# Editing a nanobody against a DUF7344 domain-containing protein

A helical surface that mixes oily side chains with charged ones poses a chemical problem. A binder gains by covering nonpolar groups, but every charge it removes from water needs a new partner. The site studied here, on a DUF7344 domain-containing protein from Natrialbaceae, set leucine, valine and phenylalanine among arginines and acidic residues.

Target sequence: MDPPQLPSTGSDTGPEVLDDAFLALRDRTRRYVCYFLLEHGTASLSEVADVITGWIHATDGGIVEPQCRTNQYSNLVHTHVPRLVETGVVRHDEETETLSLDSCPELVRDVIARACEAETGT

Starting nanobody: EVQLVESGGGLVQAGGSLRLFCAASGFTSDINFMAWLRQAPGKRREWVALITASGSASYAKSVKDRFTISRDNAKNTVSLQMNSLKPEDTAIYFCAKIEIDPDGVEWSWGQGTQVTVSS

The predicted pose of the binder on its target:
Amino acid sequence: MDPPQLPSTGSDTGPEVLDDAFLALRDRTRRYVCYFLLEHGTASLSEVADVITGWIHATDGGIVEPQCRTNQYSNLVHTHVPRLVETGVVRHDEETETLSLDSCPELVRDVIARACEAETGT
Amino acid sequence: EVQLVESGGGLVQAGGSLRLFCAASGFTSDINFMAWLRQAPGKRREWVALITASGSASYAKSVKDRFTISRDNAKNTVSLQMNSLKPEDTAIYFCAKIEIDPDGVEWSWGQGTQVTVSS
Repeated sequence: MDPPQLPSTGSDTGPEVLDDAFLALRDRTRRYVCYFLLEHGTASLSEVADVITGWIHATDGGIVEPQCRTNQYSNLVHTHVPRLVETGVVRHDEETETLSLDSCPELVRDVIARACEAETGT
Repeated sequence: EVQLVESGGGLVQAGGSLRLFCAASGFTSDINFMAWLRQAPGKRREWVALITASGSASYAKSVKDRFTISRDNAKNTVSLQMNSLKPEDTAIYFCAKIEIDPDGVEWSWGQGTQVTVSS
């Protein structure tokens, strides 16, 4: 029983909203998507996918099997980005196929910014 | 089981001061934060203050310059000095802990302590 449950109006800053946002950020790939968007503002889905796939491979020692790259790109596009959008951390404009950080809770944005500094070395 | 224990709440007149304390059971990650959140009756829980392991602090606009967050890493405690209190500061105040590892994020918070500011 981690956080206490309080009467709630089903809102953006209630316990479930914060819990959902932090659950979305438990995955390193999803954190790196947020770090990229924090620095660049708005980016195309394709650009985010390419950069994040490259970051994961560089961090993990740099050797890329062709099937692993294809699988990583597919997971980013079909799983990670949709989860970030569903939790309100990232906004996806389907007309322009661009991503940006959404108006997620201010605590979550502050944690993203400070974690970026700590995990990526600024 | 106990992870975070808040104390120091109470009743105070507007313009007064209170100091909240929170004790954590400890950290397993170098990338960690402690925070204060609050929830007023009928309102959503809102962020108040955040402090990093290195002591860097940030504040919600509504409390900036009135509240000061500080942290003692040797004791795993965080405190919130609240000055110039207003009736709008009346809320349950929660301490929170956030830890980030490459493999995950842990997020938890305590049961809260009541602060009531009378006009």

All structures and outcomes below were computed, and none was checked by experiment. Residues are numbered sequentially along each chain, without an antibody numbering scheme. Each mutant was compared with the template, meaning the best design up to that point.

1. Binder Ile31 was changed to Trp and Ile100 to Asn. Ile31, in CDR1, had rested on target Ala118 and Glu119, while Ile100, in CDR3, lay against target Arg31. Computed binding went down, and the mutant could not be placed reliably on the target. A bulky indole may have crowded the helix, or the amide may have been a poor substitute for nonpolar packing, but the two effects could not be separated.

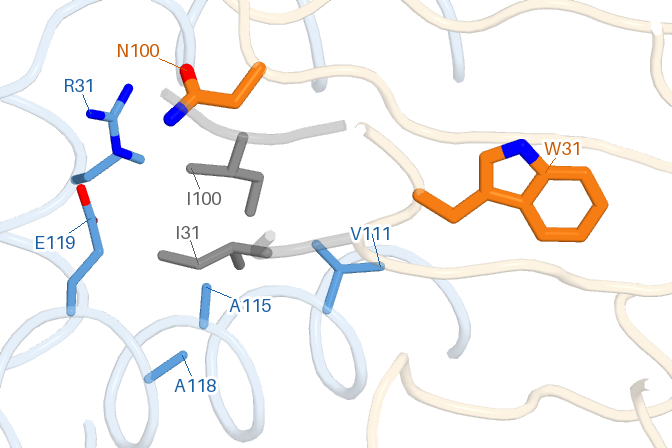
Ile31 to Trp and Ile100 to Asn are laid onto the template's pose, with old side chains gray, new ones orange, and target residues including Arg31, Ala118 and Glu119 blue. Throughout, dashed lines are the polar contacts of just the one model drawn; the description keeps to bonds found in a majority of the models.

2. In CDR2, the edit Ser58 to Phe replaced a residue that hydrogen-bonded to target Asp110. It was predicted to be harmful. No dependable binding geometry emerged. A phenyl ring has no hydroxyl to offer a carboxylate, so the edit probably removed a polar partner while adding bulk beside a charge.

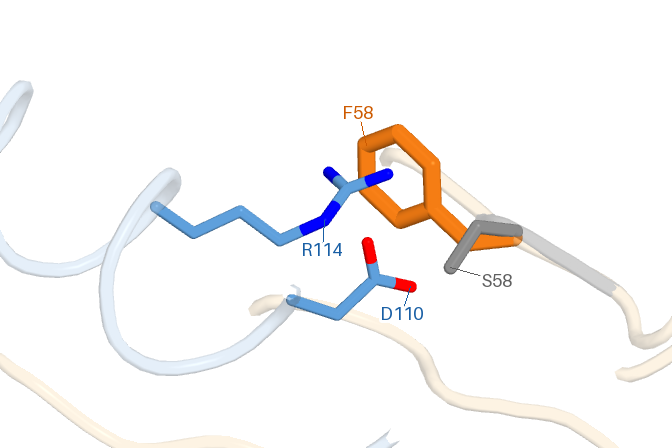
Ser58 to Phe is overlaid on the template's pose near target Asp110 and Arg114.

3. The edit Ile98 to Asn altered a CDR3 residue that sat against target Phe22. This mutant ranked lower, and its position on the target was uncertain. Asparagine is close to isoleucine in size but prefers water or hydrogen-bonding partners, which suggests that the aromatic ring needed a hydrocarbon neighbour.

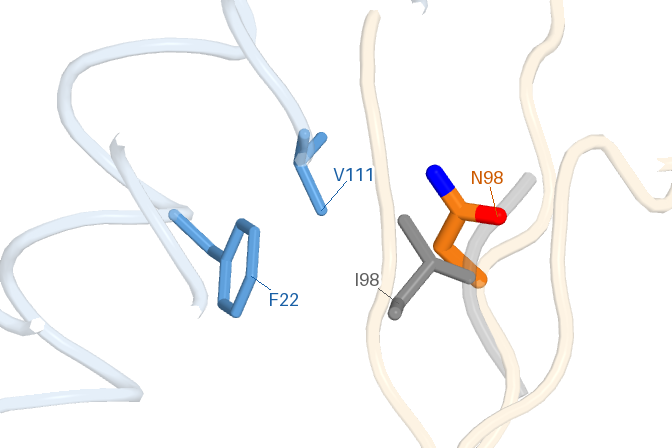
Ile98 to Asn is superimposed on the template's pose beside target Phe22 and Val111.

4. Two CDR1 edits came together, Ile31 to Tyr and Phe33 to Glu. The isoleucine had touched target Ala118 and Glu119, and the phenylalanine had covered target Val111 and Arg114. The pair was expected to hurt binding, and no trustworthy complex was predicted. Glutamate could in principle pair with Arg114, but losing a ring and putting a charge beside Val111 may have cost more. The tyrosine could also have been responsible.

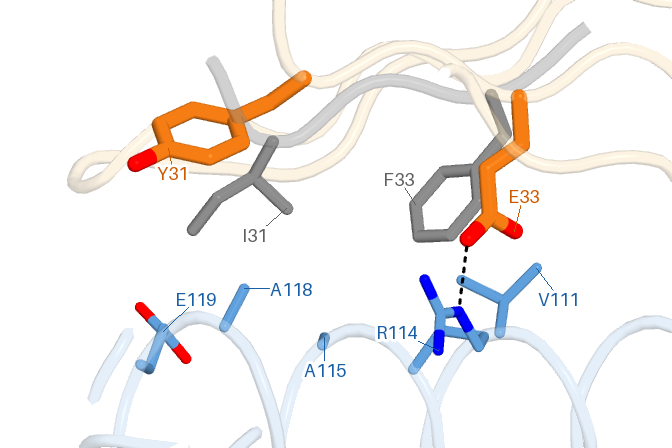
Ile31 to Tyr and Phe33 to Glu appear with target Val111, Arg114, Ala118 and Glu119.

5. The single edit Ile31 to Gln changed the binder's contact with target Ala118 and Glu119. Predicted binding fell, with no well-defined placement for the mutant. Because this edit stood alone, it showed that position 31 mattered in its own right. A compact nonpolar side chain probably suited the alanine methyl group better than a flexible amide did.

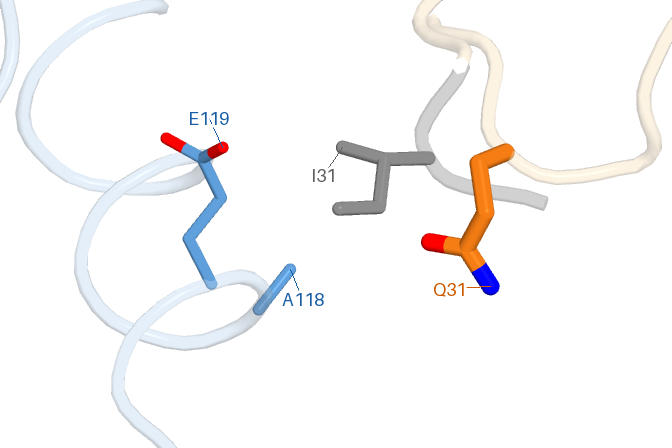
Ile31 to Gln is set onto the template's pose next to target Ala118 and Glu119.

6. In CDR3, Gly104 to Asp was combined with Trp107 to Arg. The glycine had only grazed target Arg26 and Arg31, whereas the tryptophan lay across target Leu18, Phe22 and Leu107 and hydrogen-bonded to Asp19. The mutant ranked below the template and had no reliable bound arrangement. Putting a positive charge into that oily patch was a plausible cause, although neither edit was tested alone.

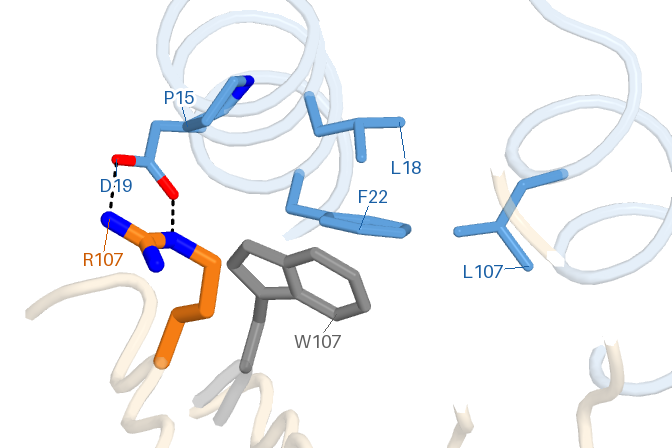
Trp107 to Arg is shown among target Leu18, Asp19, Phe22 and Leu107.

7. The CDR3 edit Val105 to Tyr replaced a residue that leaned on target Arg26 and made a backbone hydrogen bond to it. The change was expected to hurt. The prediction left the binding mode unresolved, so the reason could only be inferred: a long, rigid phenol may not have fitted the space around the valine.

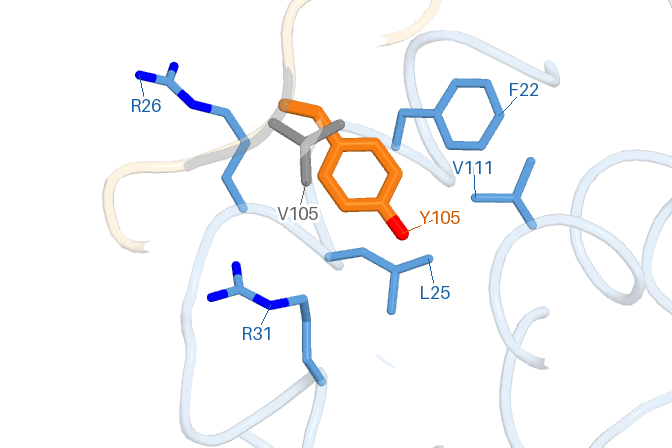
Val105 to Tyr is drawn with target Phe22, Leu25, Arg26 and Arg31.

8. The edit Thr52 to Asp changed a CDR2 residue that rested against target Arg114. Computed binding went up, and this mutant replaced the starting design as the template. Asp52 formed a salt bridge with the same arginine. The likely benefit was that a side chain of similar size now complemented a charge that the threonine had merely touched.

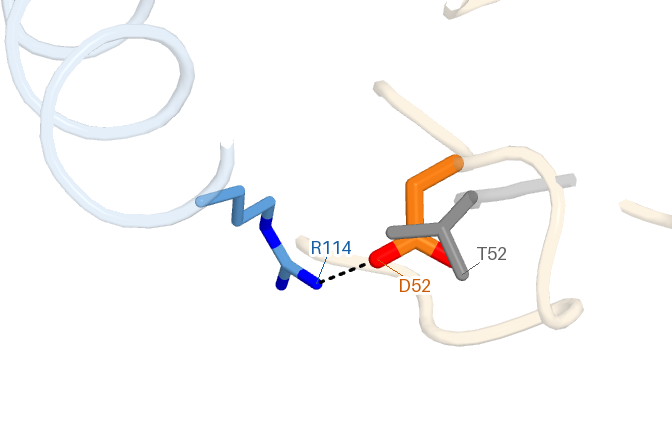
Thr52 to Asp is shown beside target Arg114.

9. In CDR3, Asp101 to Met altered a residue whose backbone hydrogen-bonded to target Arg31. The edit was predicted to be harmless but brought no gain, so the template was kept. Met101 made the same bond, while a salt bridge between binder Glu106 and target Arg26 disappeared. Main-chain contacts can survive a change of side chain, which probably explained the tolerance.

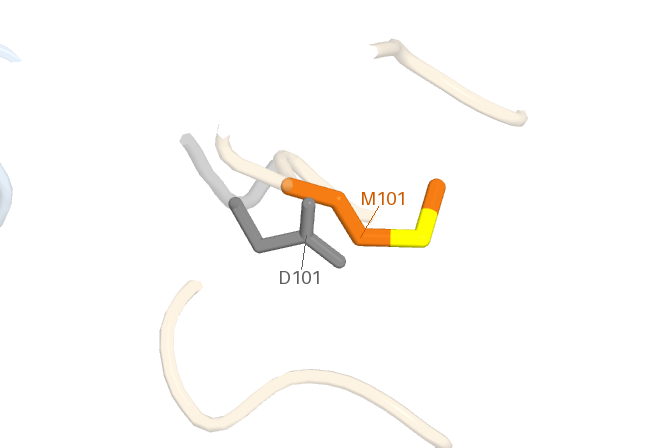
Asp101 to Met is shown with no target residue near enough to draw.

10. Asp101 to Thr was paired with Gly104 to Asp in CDR3. Asp101 had held target Arg31 through its backbone, and Gly104 had made only glancing contact with target Arg26 and Arg31. The mutant ranked higher, and both edits entered the template. Thr101 kept the backbone bond, and Asp104 formed a salt bridge with target Arg26 as binder Glu106 lost its own. Binder Ile98, Val105 and Trp109 also gained packing against target Val111, Phe22 and Pro15, respectively. Moving the negative charge along the loop may have seated it better, though the credit belonged to the pair.

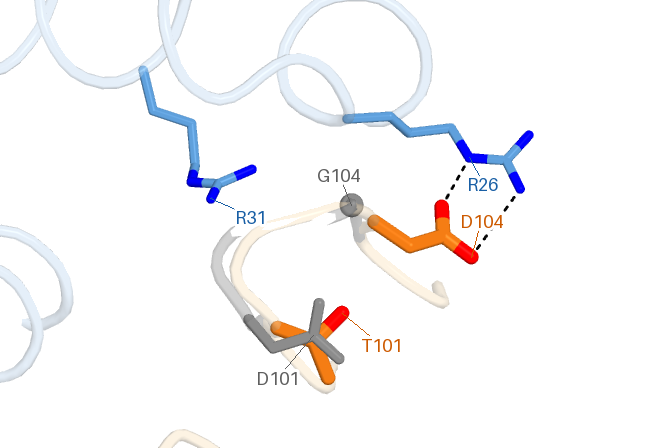
Asp101 to Thr and Gly104 to Asp appear with target Arg26 and Arg31.

11. The edit Val105 to Leu replaced a CDR3 residue that by now touched target Phe22, Leu25 and Arg26. It was predicted to be helpful and was carried forward. Leucine met the same residues, although framework contacts from binder Arg44 to target Thr13 and from binder Trp109 to target Pro15 were lost. Its extra carbon and longer reach probably filled the space more snugly, without the rigid bulk of tyrosine.

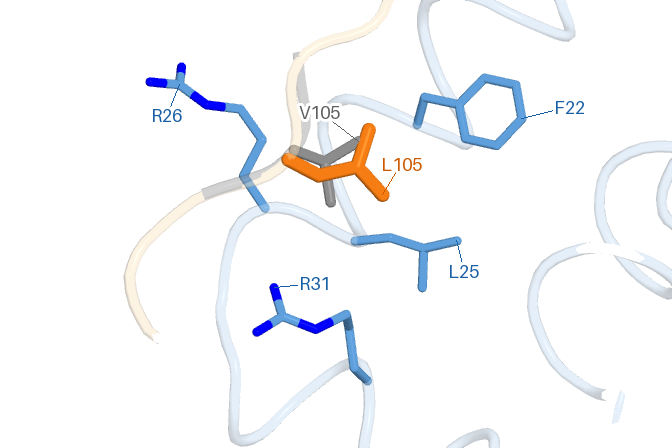
Val105 to Leu is pictured among target Phe22, Leu25, Arg26 and Arg31.

12. Asp104 to Asn came with Trp107 to Val, both in CDR3. The aspartate had formed the salt bridge with target Arg26, and the tryptophan had covered target Leu18, Asp19, Phe22 and Leu107, with a hydrogen bond to Asp19. Computed binding was essentially unchanged, and neither edit was adopted. Asn104 hydrogen-bonded to Arg26, Val107 touched only Phe22, and the nanobody shifted. Binder Leu37 and Trp109 now reached target Leu107 and Leu18, respectively, and binder Ala57 made a backbone hydrogen bond to target Arg114, while binder Ile98 left target Val111. The new contacts may have compensated for the missing indole.

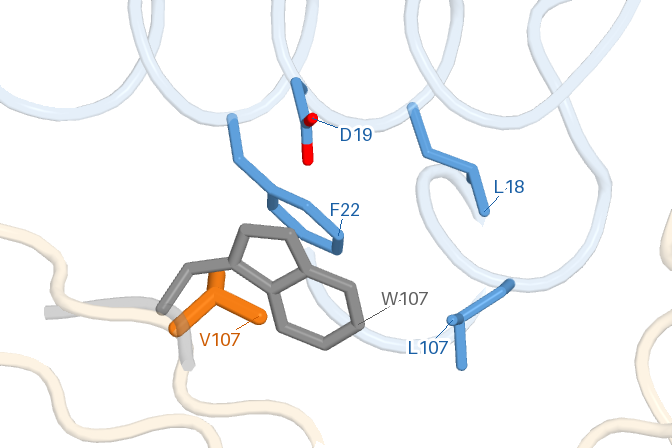
Trp107 to Val is shown with target Leu18, Asp19, Phe22 and Leu107.

13. With Leu105 to Thr, the edit fell on the binder residue lying against target Phe22, Leu25 and Arg26. Modelled binding went down. Thr105 still touched Arg26 and hydrogen-bonded to target Arg31 and the backbone of Leu25, but it no longer packed against Phe22. Interface hydrogen bonds often just replace bonds to water, so these probably did not repay the lost nonpolar contact.

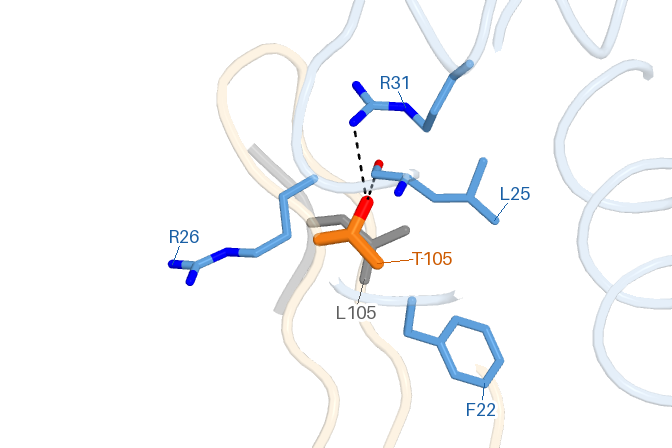
Leu105 to Thr is drawn beside target Phe22, Leu25, Arg26 and Arg31.

14. Ser56 to Gly in CDR2 was combined with Asp104 to Arg in CDR3. The serine had hydrogen-bonded to target Arg114, and the aspartate had paired with target Arg26. Together the edits were predicted to be harmful. Gly56 scarcely reached Arg114, and Arg104 only brushed target Arg26 and Arg31. Reversing a charge beside these arginines probably caused repulsion, though the missing serine bond may have contributed too.

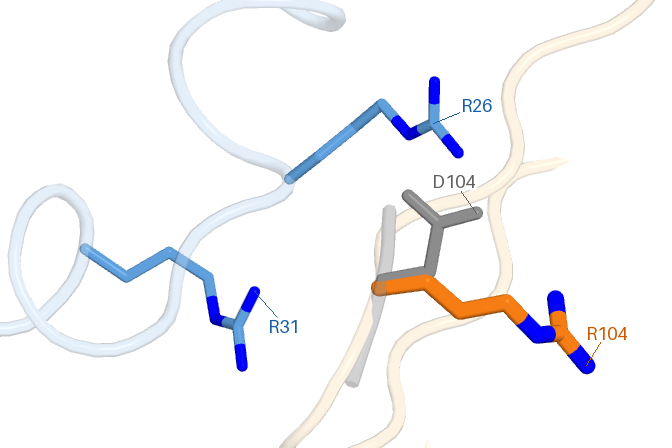
Asp104 to Arg appears near target Arg26 and Arg31.

15. The edit Ile98 to Pro changed a CDR3 residue that now contacted both target Phe22 and Val111. The mutant ranked far lower, and no credible bound orientation was found. Proline has less reach than isoleucine, restricts the backbone and lacks an amide hydrogen. It may therefore have removed packing and distorted the base of the loop at once.

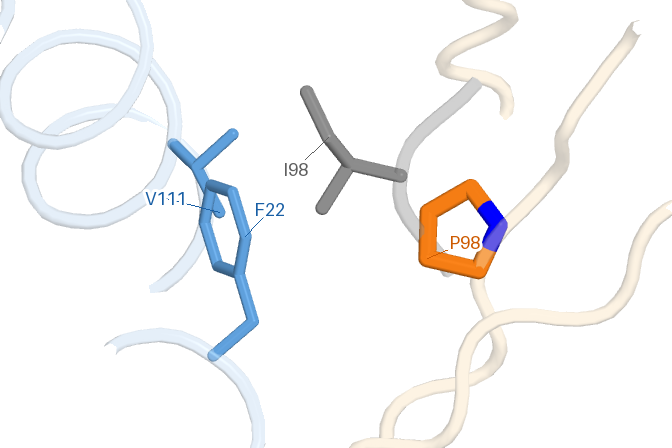
Ile98 to Pro is pictured with target Phe22 and Val111.

16. Ile31 to Pro in CDR1 accompanied Pro102 to Met in CDR3. Ile31 had lain on target Ala118 and Glu119, and the backbone of Pro102 had hydrogen-bonded to target Arg31. Computed binding dropped sharply. Pro31 touched target Ala115 and Ala118, while Met102 kept the backbone bond and added contact with target Arg28. These contacts did not explain so large a loss. Adding one proline and removing another may have changed the shapes the loops preferred.

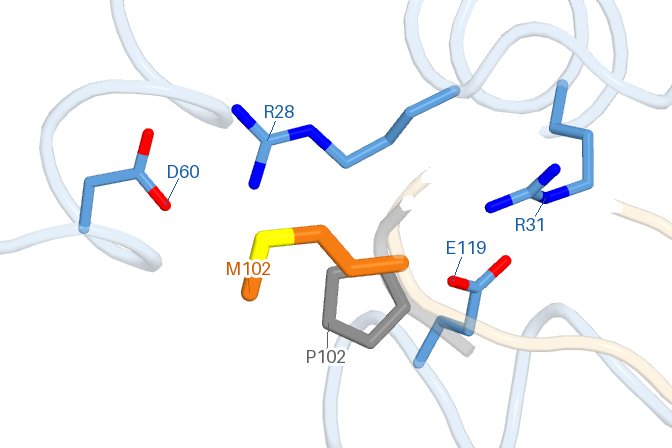
Pro102 to Met is shown with target Arg28, Arg31, Asp60 and Glu119.

17. The edit Thr101 to Tyr replaced a CDR3 residue that made a backbone hydrogen bond to target Arg31. The mutant ranked about level with the template, which was retained. Tyr101 preserved that bond. As with methionine earlier, the side chain probably lay clear of the target, where its size mattered little.

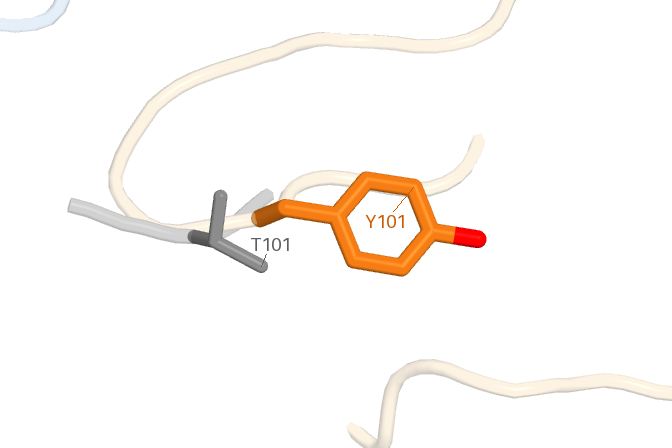
Thr101 to Tyr is shown without target residues, since none lay close enough to draw.

The best design overall was mutant 11, which carried Thr52 to Asp, Asp101 to Thr, Gly104 to Asp and Val105 to Leu. It ranked far above the starting nanobody, and its interface was predicted with moderate confidence.

Final nanobody: EVQLVESGGGLVQAGGSLRLFCAASGFTSDINFMAWLRQAPGKRREWVALIDASGSASYAKSVKDRFTISRDNAKNTVSLQMNSLKPEDTAIYFCAKIEITPDDLEWSWGQGTQVTVSS

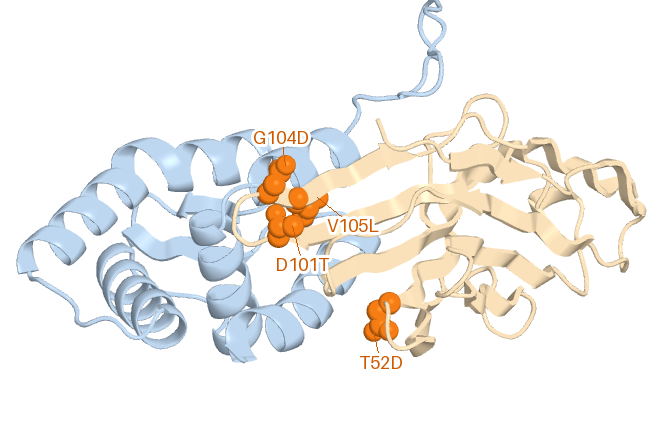
The whole final complex is shown with the target pale blue, the binder pale orange and the side chains that differ from the start as orange spheres.

The predictions favored short acidic side chains facing the target's arginines: binder Asp52 at Arg114 and Asp104 at Arg26. The evidence was cleanest for Asp52, since position 104 was only ever edited alongside another. Binder Ser56 and Ser58 supplied hydrogen bonds to target Arg114 and Asp110. Binder positions 101 and 102 held target Arg31 through the backbone, and position 101 accepted quite different side chains.

For packing, the predictions favored medium-sized aliphatic residues: binder Ile98 and Leu105 around target Phe22, and binder Ile31 against target Ala118. Binder Phe33, Trp47, Leu50 and Trp107 completed the nonpolar face, although valine at 107 was tolerated in a double mutant with a shifted pose.

On the binder, the predictions argued against polar residues at 31, 98 and 105, large rings at 58 and 105, and especially proline at 98. Paired edits also cautioned, less directly, against charges at 33 and 107, a positive charge at 104, and adding proline at 31 while removing it from 102.